Q: What surface does this minibinder cover on its target, a DUF4313 domain-containing protein from Alteromonadales?

A: It lies across several strands and their neighbouring loops, a mix of aromatic, proline and charged side chains. Every structure and binding outcome here comes from computation, not experiment.

Q: The target sequence is: MNVLFNGEKVALKISRGYRHMPKQPFIEAFCLDGEPYASVTVCIPNVSLGEDETVLDTNNIPDSLHSLVESGCVEYSGRTVRSGFCEYPVVRVLAPIK

The starting binder, our first template, is: DEELEELMELPRDLKEDIRFRIHFEEYEGLEEVFEVYKEIYEKLLERIEEERGSKPSLRNYVNQGLGALENVVKNQ

Predicted starting complex, target first:
């Protein structure tokens, strides 16, 4: 699935799961040539997540919520989680998870 | 291909440890842990660049990841 991050077209890979949150999906972005581009999601411990929910690293990719919602990749849950000085949106993954 | 997976997987696990410490406000020794993570990540990148040649996209991926993590570590 391709989306625009910071004006650049990237391909997404959606997998399970983090070591500490083995059911949480994580999303990695790749350049179209297959090289890594950025980590899209973040693992924050002890966060209560629903089925197929994950947390977007908007500190790393500020426009990721807007871009992923508009592409149909995720839907915004309406809530955020706080960790350190940052607040991160919780989203539900709509695209296939590998 | 295995080296790209290693470039993503190992630093991901190390980032989780740092994020855990930040979330639980366990800041003692955090900068030292970050420097170890940074060294491992840079050495992995150097190994890949020696084999495949230097690529701006790979360097940018590593620099972006280190920069974002450094920002979180230093602004606690």
């Amino acid at each position: 699935m391709n989306v625009l991050f910071n004006g650049e077209k990237v391909a997404l890979k959606i997998s399970r799961g983090y070591r500490h949150m083995p059911k949480q999906p994580f999303i990695e972005a790749f350049c179209l040539d297959g090289e890594p581009y950025a980590s899209v999601t973040v693992c924050i411990p002890n966060v209560s997540l629903g089925e197929d929910e994950t947390v977007l690293d908007t500190n790393n990719i500020p426009d990721s919520l807007h871009s992923l919602v508009e592409s149909g990749c995720v839907e915004y849950s309406g809530r955020t989680v706080r960790s350190g000085f940052c607040e991160y949106p919780v989203v539900r993954v709509l695209a296939p998870i590998k | 291909d295995e080296e790209l997976e290693e470039l993503m997987e190992l630093p991901r696990d190390l980032k989780e440890d740092i994020r855990f410490r930040i979330h639980f406000e366990e800041y003692e020794g955090l900068e030292e842990v970050f420097e170890v993570y940074k060294e491992i990540y840079e050495k992995l990148l150097e190994r890949i660049e020696e084999e495949r040649g230097s690529k701006p996209s790979l360097r940018n991926y590593v620099n972006q990841g280190l920069g974002a993590l450094e920002n979180v570590v230093k602004n606690q």

What happens with Glu16Asn, Ser57Ala, Gln64Met and Ala68Leu?

A: They are predicted to be deleterious, leaving no reliable pose. In the template, the binder's Glu16 rests against target Tyr18, Arg19 and Cys43 and hydrogen-bonds to the backbone of target Arg19 and His20. Shorter, uncharged asparagine may fail to hold that loop, though the other edits could contribute.

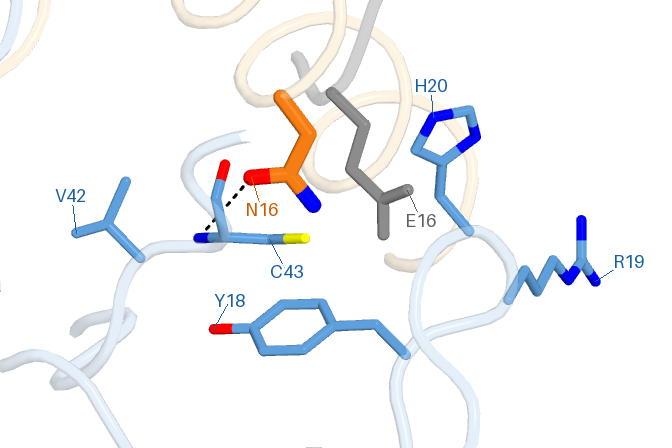
Glu16Asn beside target Tyr18, Arg19, His20 and Cys43, with the old side chain gray, the new one orange and target residues blue. These views use one predicted model apiece and draw its polar contacts as dashes; some don't hold up in repeat predictions, and the text doesn't count them.

Q: And Pro11Ile with Arg19Gln?

A: This design is far more likely to bind, by the model, and becomes the template. The binder's Gln19 still touches target Val42 but loses arginine's salt bridge to Asp57 and hydrogen bond to Tyr88. Binder position 11 makes no steady contact, though removing proline may regularize the first helix. Binder Leu44 and Ile48 now reach target Pro36. Neither edit can take sole credit.

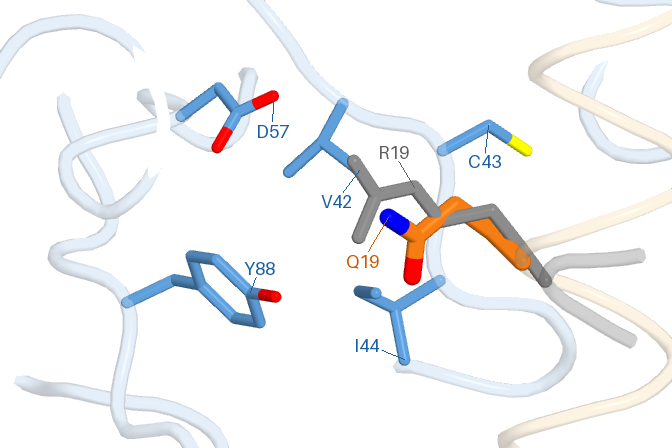
Arg19Gln near target Val42, Asp57 and Tyr88.

Q: What about Glu16Leu and Phe24Asn?

A: The pair is predicted to be strongly deleterious, and the pose becomes uncertain. Leucine cannot accept the target loop's hydrogen bonds, and asparagine removes the ring lying on target Pro45. Either loss could matter.

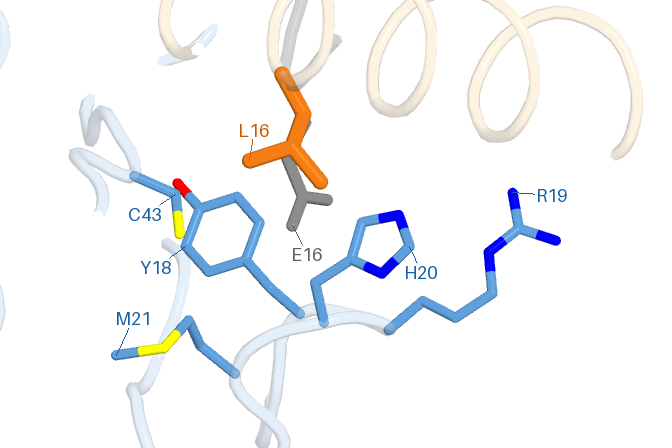
Glu16Leu beside target Tyr18, Arg19 and His20.

Q: Lys15Leu with Ile48Ser?

A: By the model, this design is less likely to bind. The binder's Lys15 forms a salt bridge with target Asp57, whereas leucine only grazes Ser39. Small, polar serine gives up isoleucine's packing on target Glu35 and Pro36, and the pose shifts.

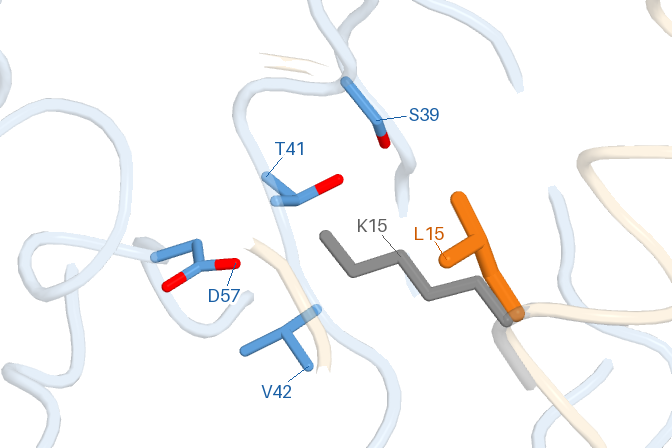
Lys15Leu near target Ser39 and Asp57.

Q: How do Leu4Tyr, Glu16Asp, Ile48Thr and Ala68Gly fare?

A: Together they are predicted to be deleterious. Aspartate keeps the charge and the contact with target Tyr18 but loses the backbone hydrogen bonds, suggesting that reach matters. Tyrosine gains target Pro36 while threonine loses it, and glycine merely brushes target Asn59, which alanine holds by packing and a backbone hydrogen bond.

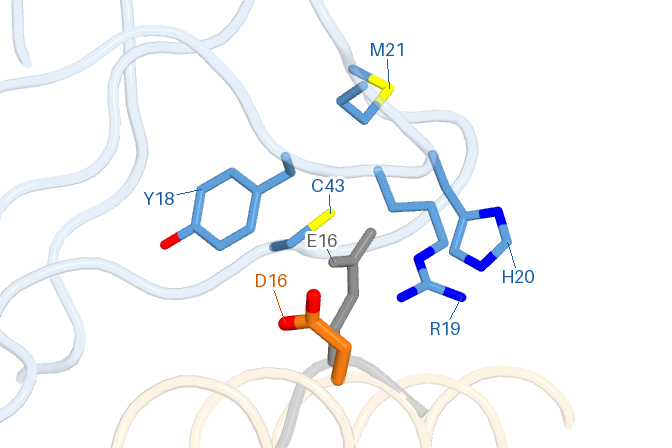
Glu16Asp beside target Tyr18, Arg19 and His20.

Q: What of Leu58Asn and Gln76Phe?

A: The predicted effect is neutral, so the template stays. Binder position 58 lets go of target Tyr37, and position 76 loses only a faint touch on Gly84 and Phe85. New contacts, including a salt bridge from binder Asp17 to target Arg19, may compensate.

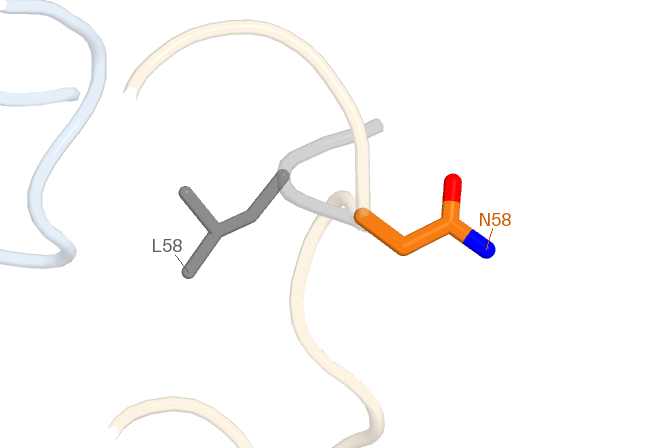
Leu58Asn, with the old binder laid onto the new pose and no target residue close enough to draw.

Q: And Leu4Met, Lys15Arg, Phe24Leu and Ala68Trp?

A: Binding is less likely, by the model. Arginine keeps the bridge to target Asp57, methionine reaches target Pro36, and tryptophan lies against target Asn59 and Cys86. Leucine, however, scarcely meets target Pro45, where phenylalanine packs. That is a possible cause, but it is not isolated.

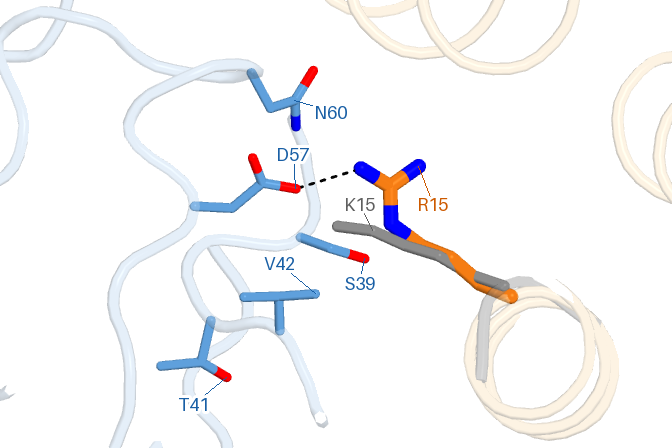
Lys15Arg near target Ser39, Thr41 and Asp57.

Q: Glu16Lys together with Leu44Asn?

A: These are predicted to be strongly deleterious, with no dependable pose. Lysine puts a positive charge beside target Arg19 and cannot accept the loop's hydrogen bonds. Asparagine also removes a hydrophobic partner of target Pro36.

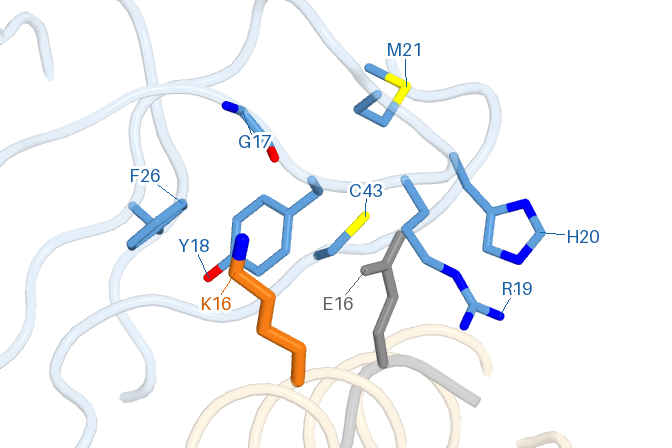
Glu16Lys, laid onto the template's pose, beside target Tyr18, Arg19 and His20.

Q: What do Ile22Gln and Val72Thr do?

A: They make binding less likely, by the model. Both original side chains only skim the target. Glutamine gains a hydrogen bond to target Ser83's backbone and packs against Gly84, while threonine makes no steady contact. The pose shifts, and binder His23 loses target Ile44 and Ser83, so the new bond may come at a price.

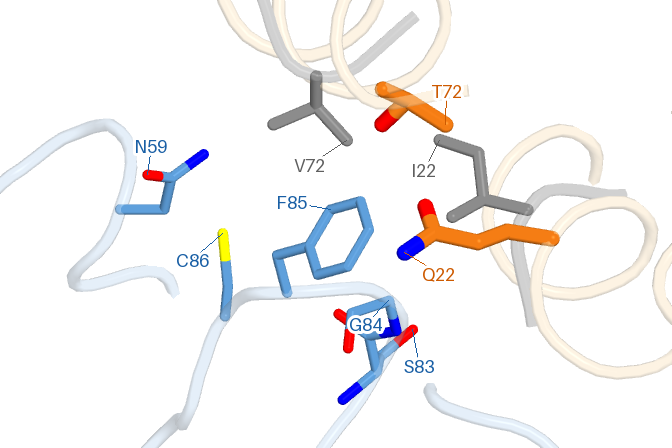
Ile22Gln and Val72Thr near target Asn59, Ser83, Gly84 and Cys86.

Q: How about Leu4Tyr, Glu16Arg, Tyr41Asn and Val72Ile?

A: This set is predicted to be strongly deleterious and yields no trustworthy pose. In the template, binder positions 4, 41 and 72 have little or no target contact. The charge reversal beside target Arg19 is the likeliest cause, though losing tyrosine could also unsettle the binder's fold.

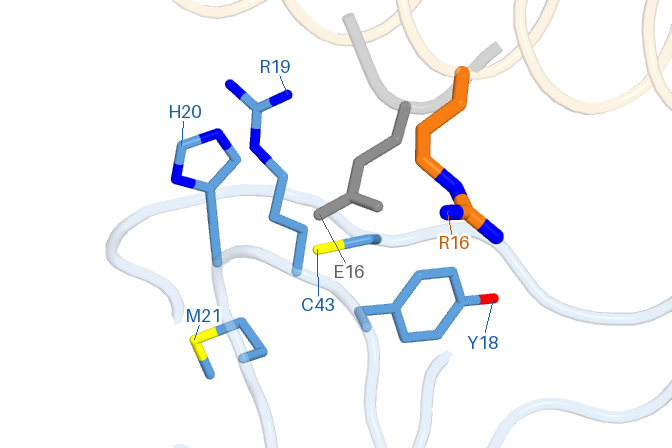
Glu16Arg beside target Tyr18, Arg19 and His20.

Q: Gln19Leu with Ile48Gln?

A: The design is far less likely to bind, by the model. Leucine only grazes target Val42, where glutamine packs. At binder position 48, packing on target Glu35 and Pro36 gives way to a hydrogen bond with Pro36's backbone. Binder His23 and Phe24 also lose contacts around target Ile44 and Pro45, suggesting a poorer fit there.

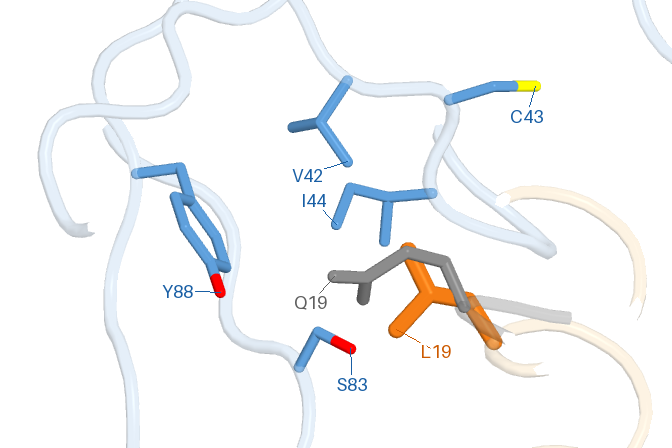
Gln19Leu near target Val42, Cys43 and Ser83.

Q: What happens with Val33Leu, Lys43Glu, Gly67Lys and Val72Ile?

A: They are predicted to be beneficial, and all enter the template. The larger isoleucine packs against target Cys86, which valine only brushes, and binder Leu4 gains target Pro36. The other edited positions make no steady contact, though replacing glycine may stabilize the third helix. The credit belongs to the set.

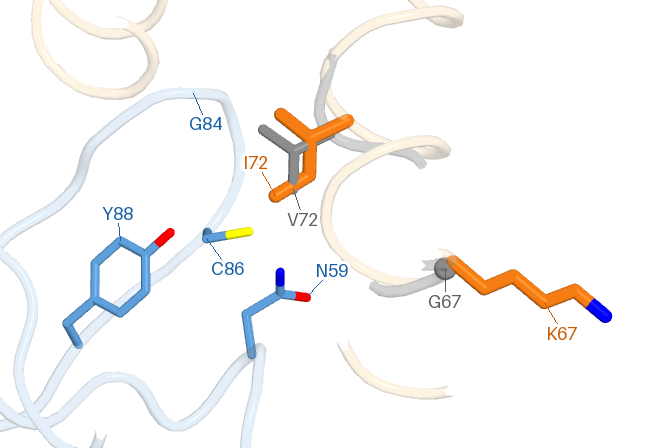
Val72Ile and Gly67Lys, with target Asn59, Cys86 and Tyr88.

Q: And Arg12Lys, Phe20Tyr, Ile22Lys and Leu58Ile?

A: The predicted effect is deleterious. The binder's Lys12 keeps arginine's packing on target Tyr18 and Phe26 but trades the Glu28 salt bridge for a hydrogen bond to Gly17's backbone. Tyrosine preserves contact with target His20 and Pro45, binder Lys22 bonds to target Ser83's backbone, and isoleucine meets target Glu35. These gains may not offset the lost bridge and the departure of binder Leu44 and Ile48 from target Pro36.

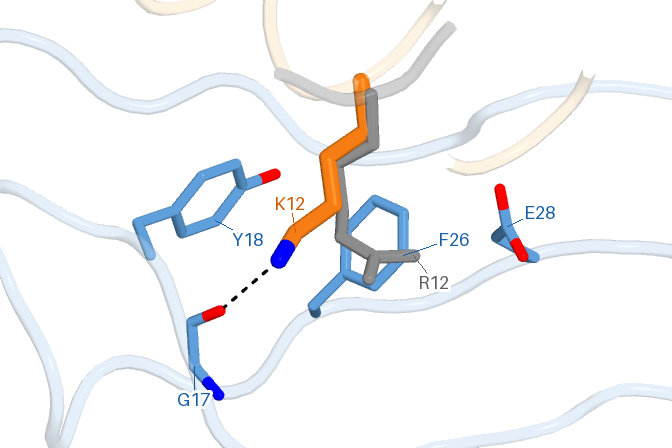
Arg12Lys near target Gly17, Tyr18, Phe26 and Glu28.

Q: Asp13Gln with Gln19Trp?

A: By the model, binding becomes far less likely. The binder's Gln13 stays against target Arg19 but cannot form aspartate's salt bridge. Tryptophan touches target Val42, Ile44 and Tyr88 and hydrogen-bonds to Ser83, yet binder Leu4 and Ile72 lose their packing. The lost charge, the added bulk or both may be responsible.

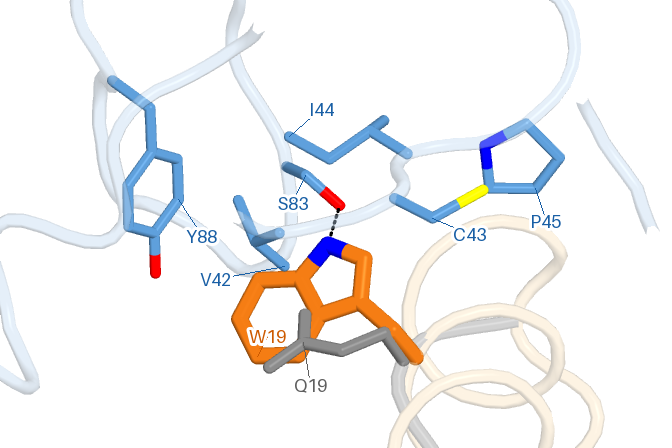
Gln19Trp among target Val42, Ile44, Ser83 and Tyr88.

Q: What about Ile40Phe and Tyr41Phe?

A: These are predicted to be beneficial and join the template. Neither position steadily touches the target before or after, so any effect is presumably indirect, perhaps through helix packing. Binder Met8 gains target Glu28 and Phe30, and binder Lys15 bonds to target Ser39's backbone, while binder His23 and Phe24 lose some contacts.

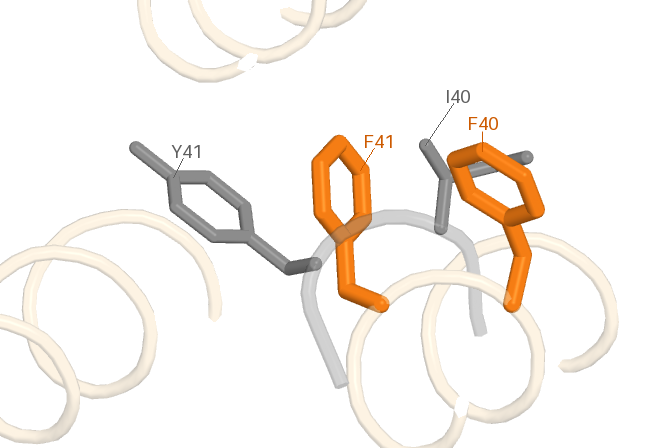
Tyr41Phe and Ile40Phe, with the old binder laid onto the new pose and no target residue close enough to draw.

Q: And Glu16Val with Ile72Val?

A: The pair is predicted to be strongly deleterious. Binder Val16 still touches target Tyr18, His20 and Cys43 but loses glutamate's hydrogen bonds and its salt bridge to Arg19. Binder position 72 only skims the target either way, which points to the missing carboxylate.

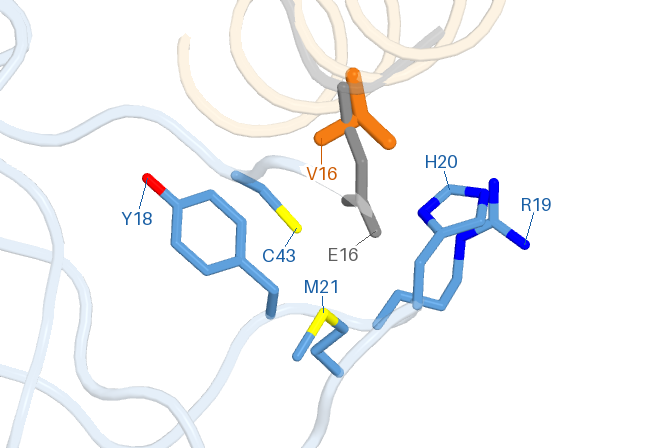
Glu16Val beside target Tyr18, Arg19, His20 and Cys43.

Q: Which design is best overall?

A: The template carrying Pro11Ile, Arg19Gln, Val33Leu, Ile40Phe, Tyr41Phe, Lys43Glu, Gly67Lys and Val72Ile. By the model, it is far more likely to bind than the start, and its predicted interface is confident.

Its sequence is: DEELEELMELIRDLKEDIQFRIHFEEYEGLEELFEVYKEFFEELLERIEEERGSKPSLRNYVNQGLKALENIVKNQ

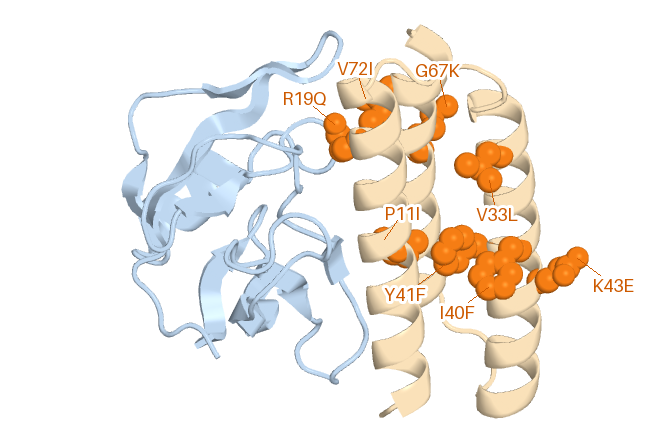
The final complex, with the target pale blue, the binder pale orange and side chains that differ from the start as orange spheres.

Q: What does this target want from a binder?

A: The predictions favor a first helix with glutamate at position 16, long enough to hydrogen-bond to the target's Arg19 and His20 backbone. Every design replacing it fares worse, though always alongside other edits. Binder Asp13 and Asp17 add negative charge at target Arg19, while binder Arg12 and Lys15 pair with target Glu28 and Asp57. A medium-sized polar residue seems to suit binder position 19, where glutamine ends up bonding to target Ser83 and Tyr88.

Around these, the predictions favor hydrophobic packing: binder Leu4, Met8 and Tyr61 around target Pro36, and binder Phe20 on target His20 and Pro45. They also favor keeping helix-friendly and hydrophobic edits away from the interface in play. They argue against shortening, neutralizing or reversing the charge of binder Glu16, and against leucine or tryptophan at binder position 19 and polar residues at 48, although each of these appears only in combination.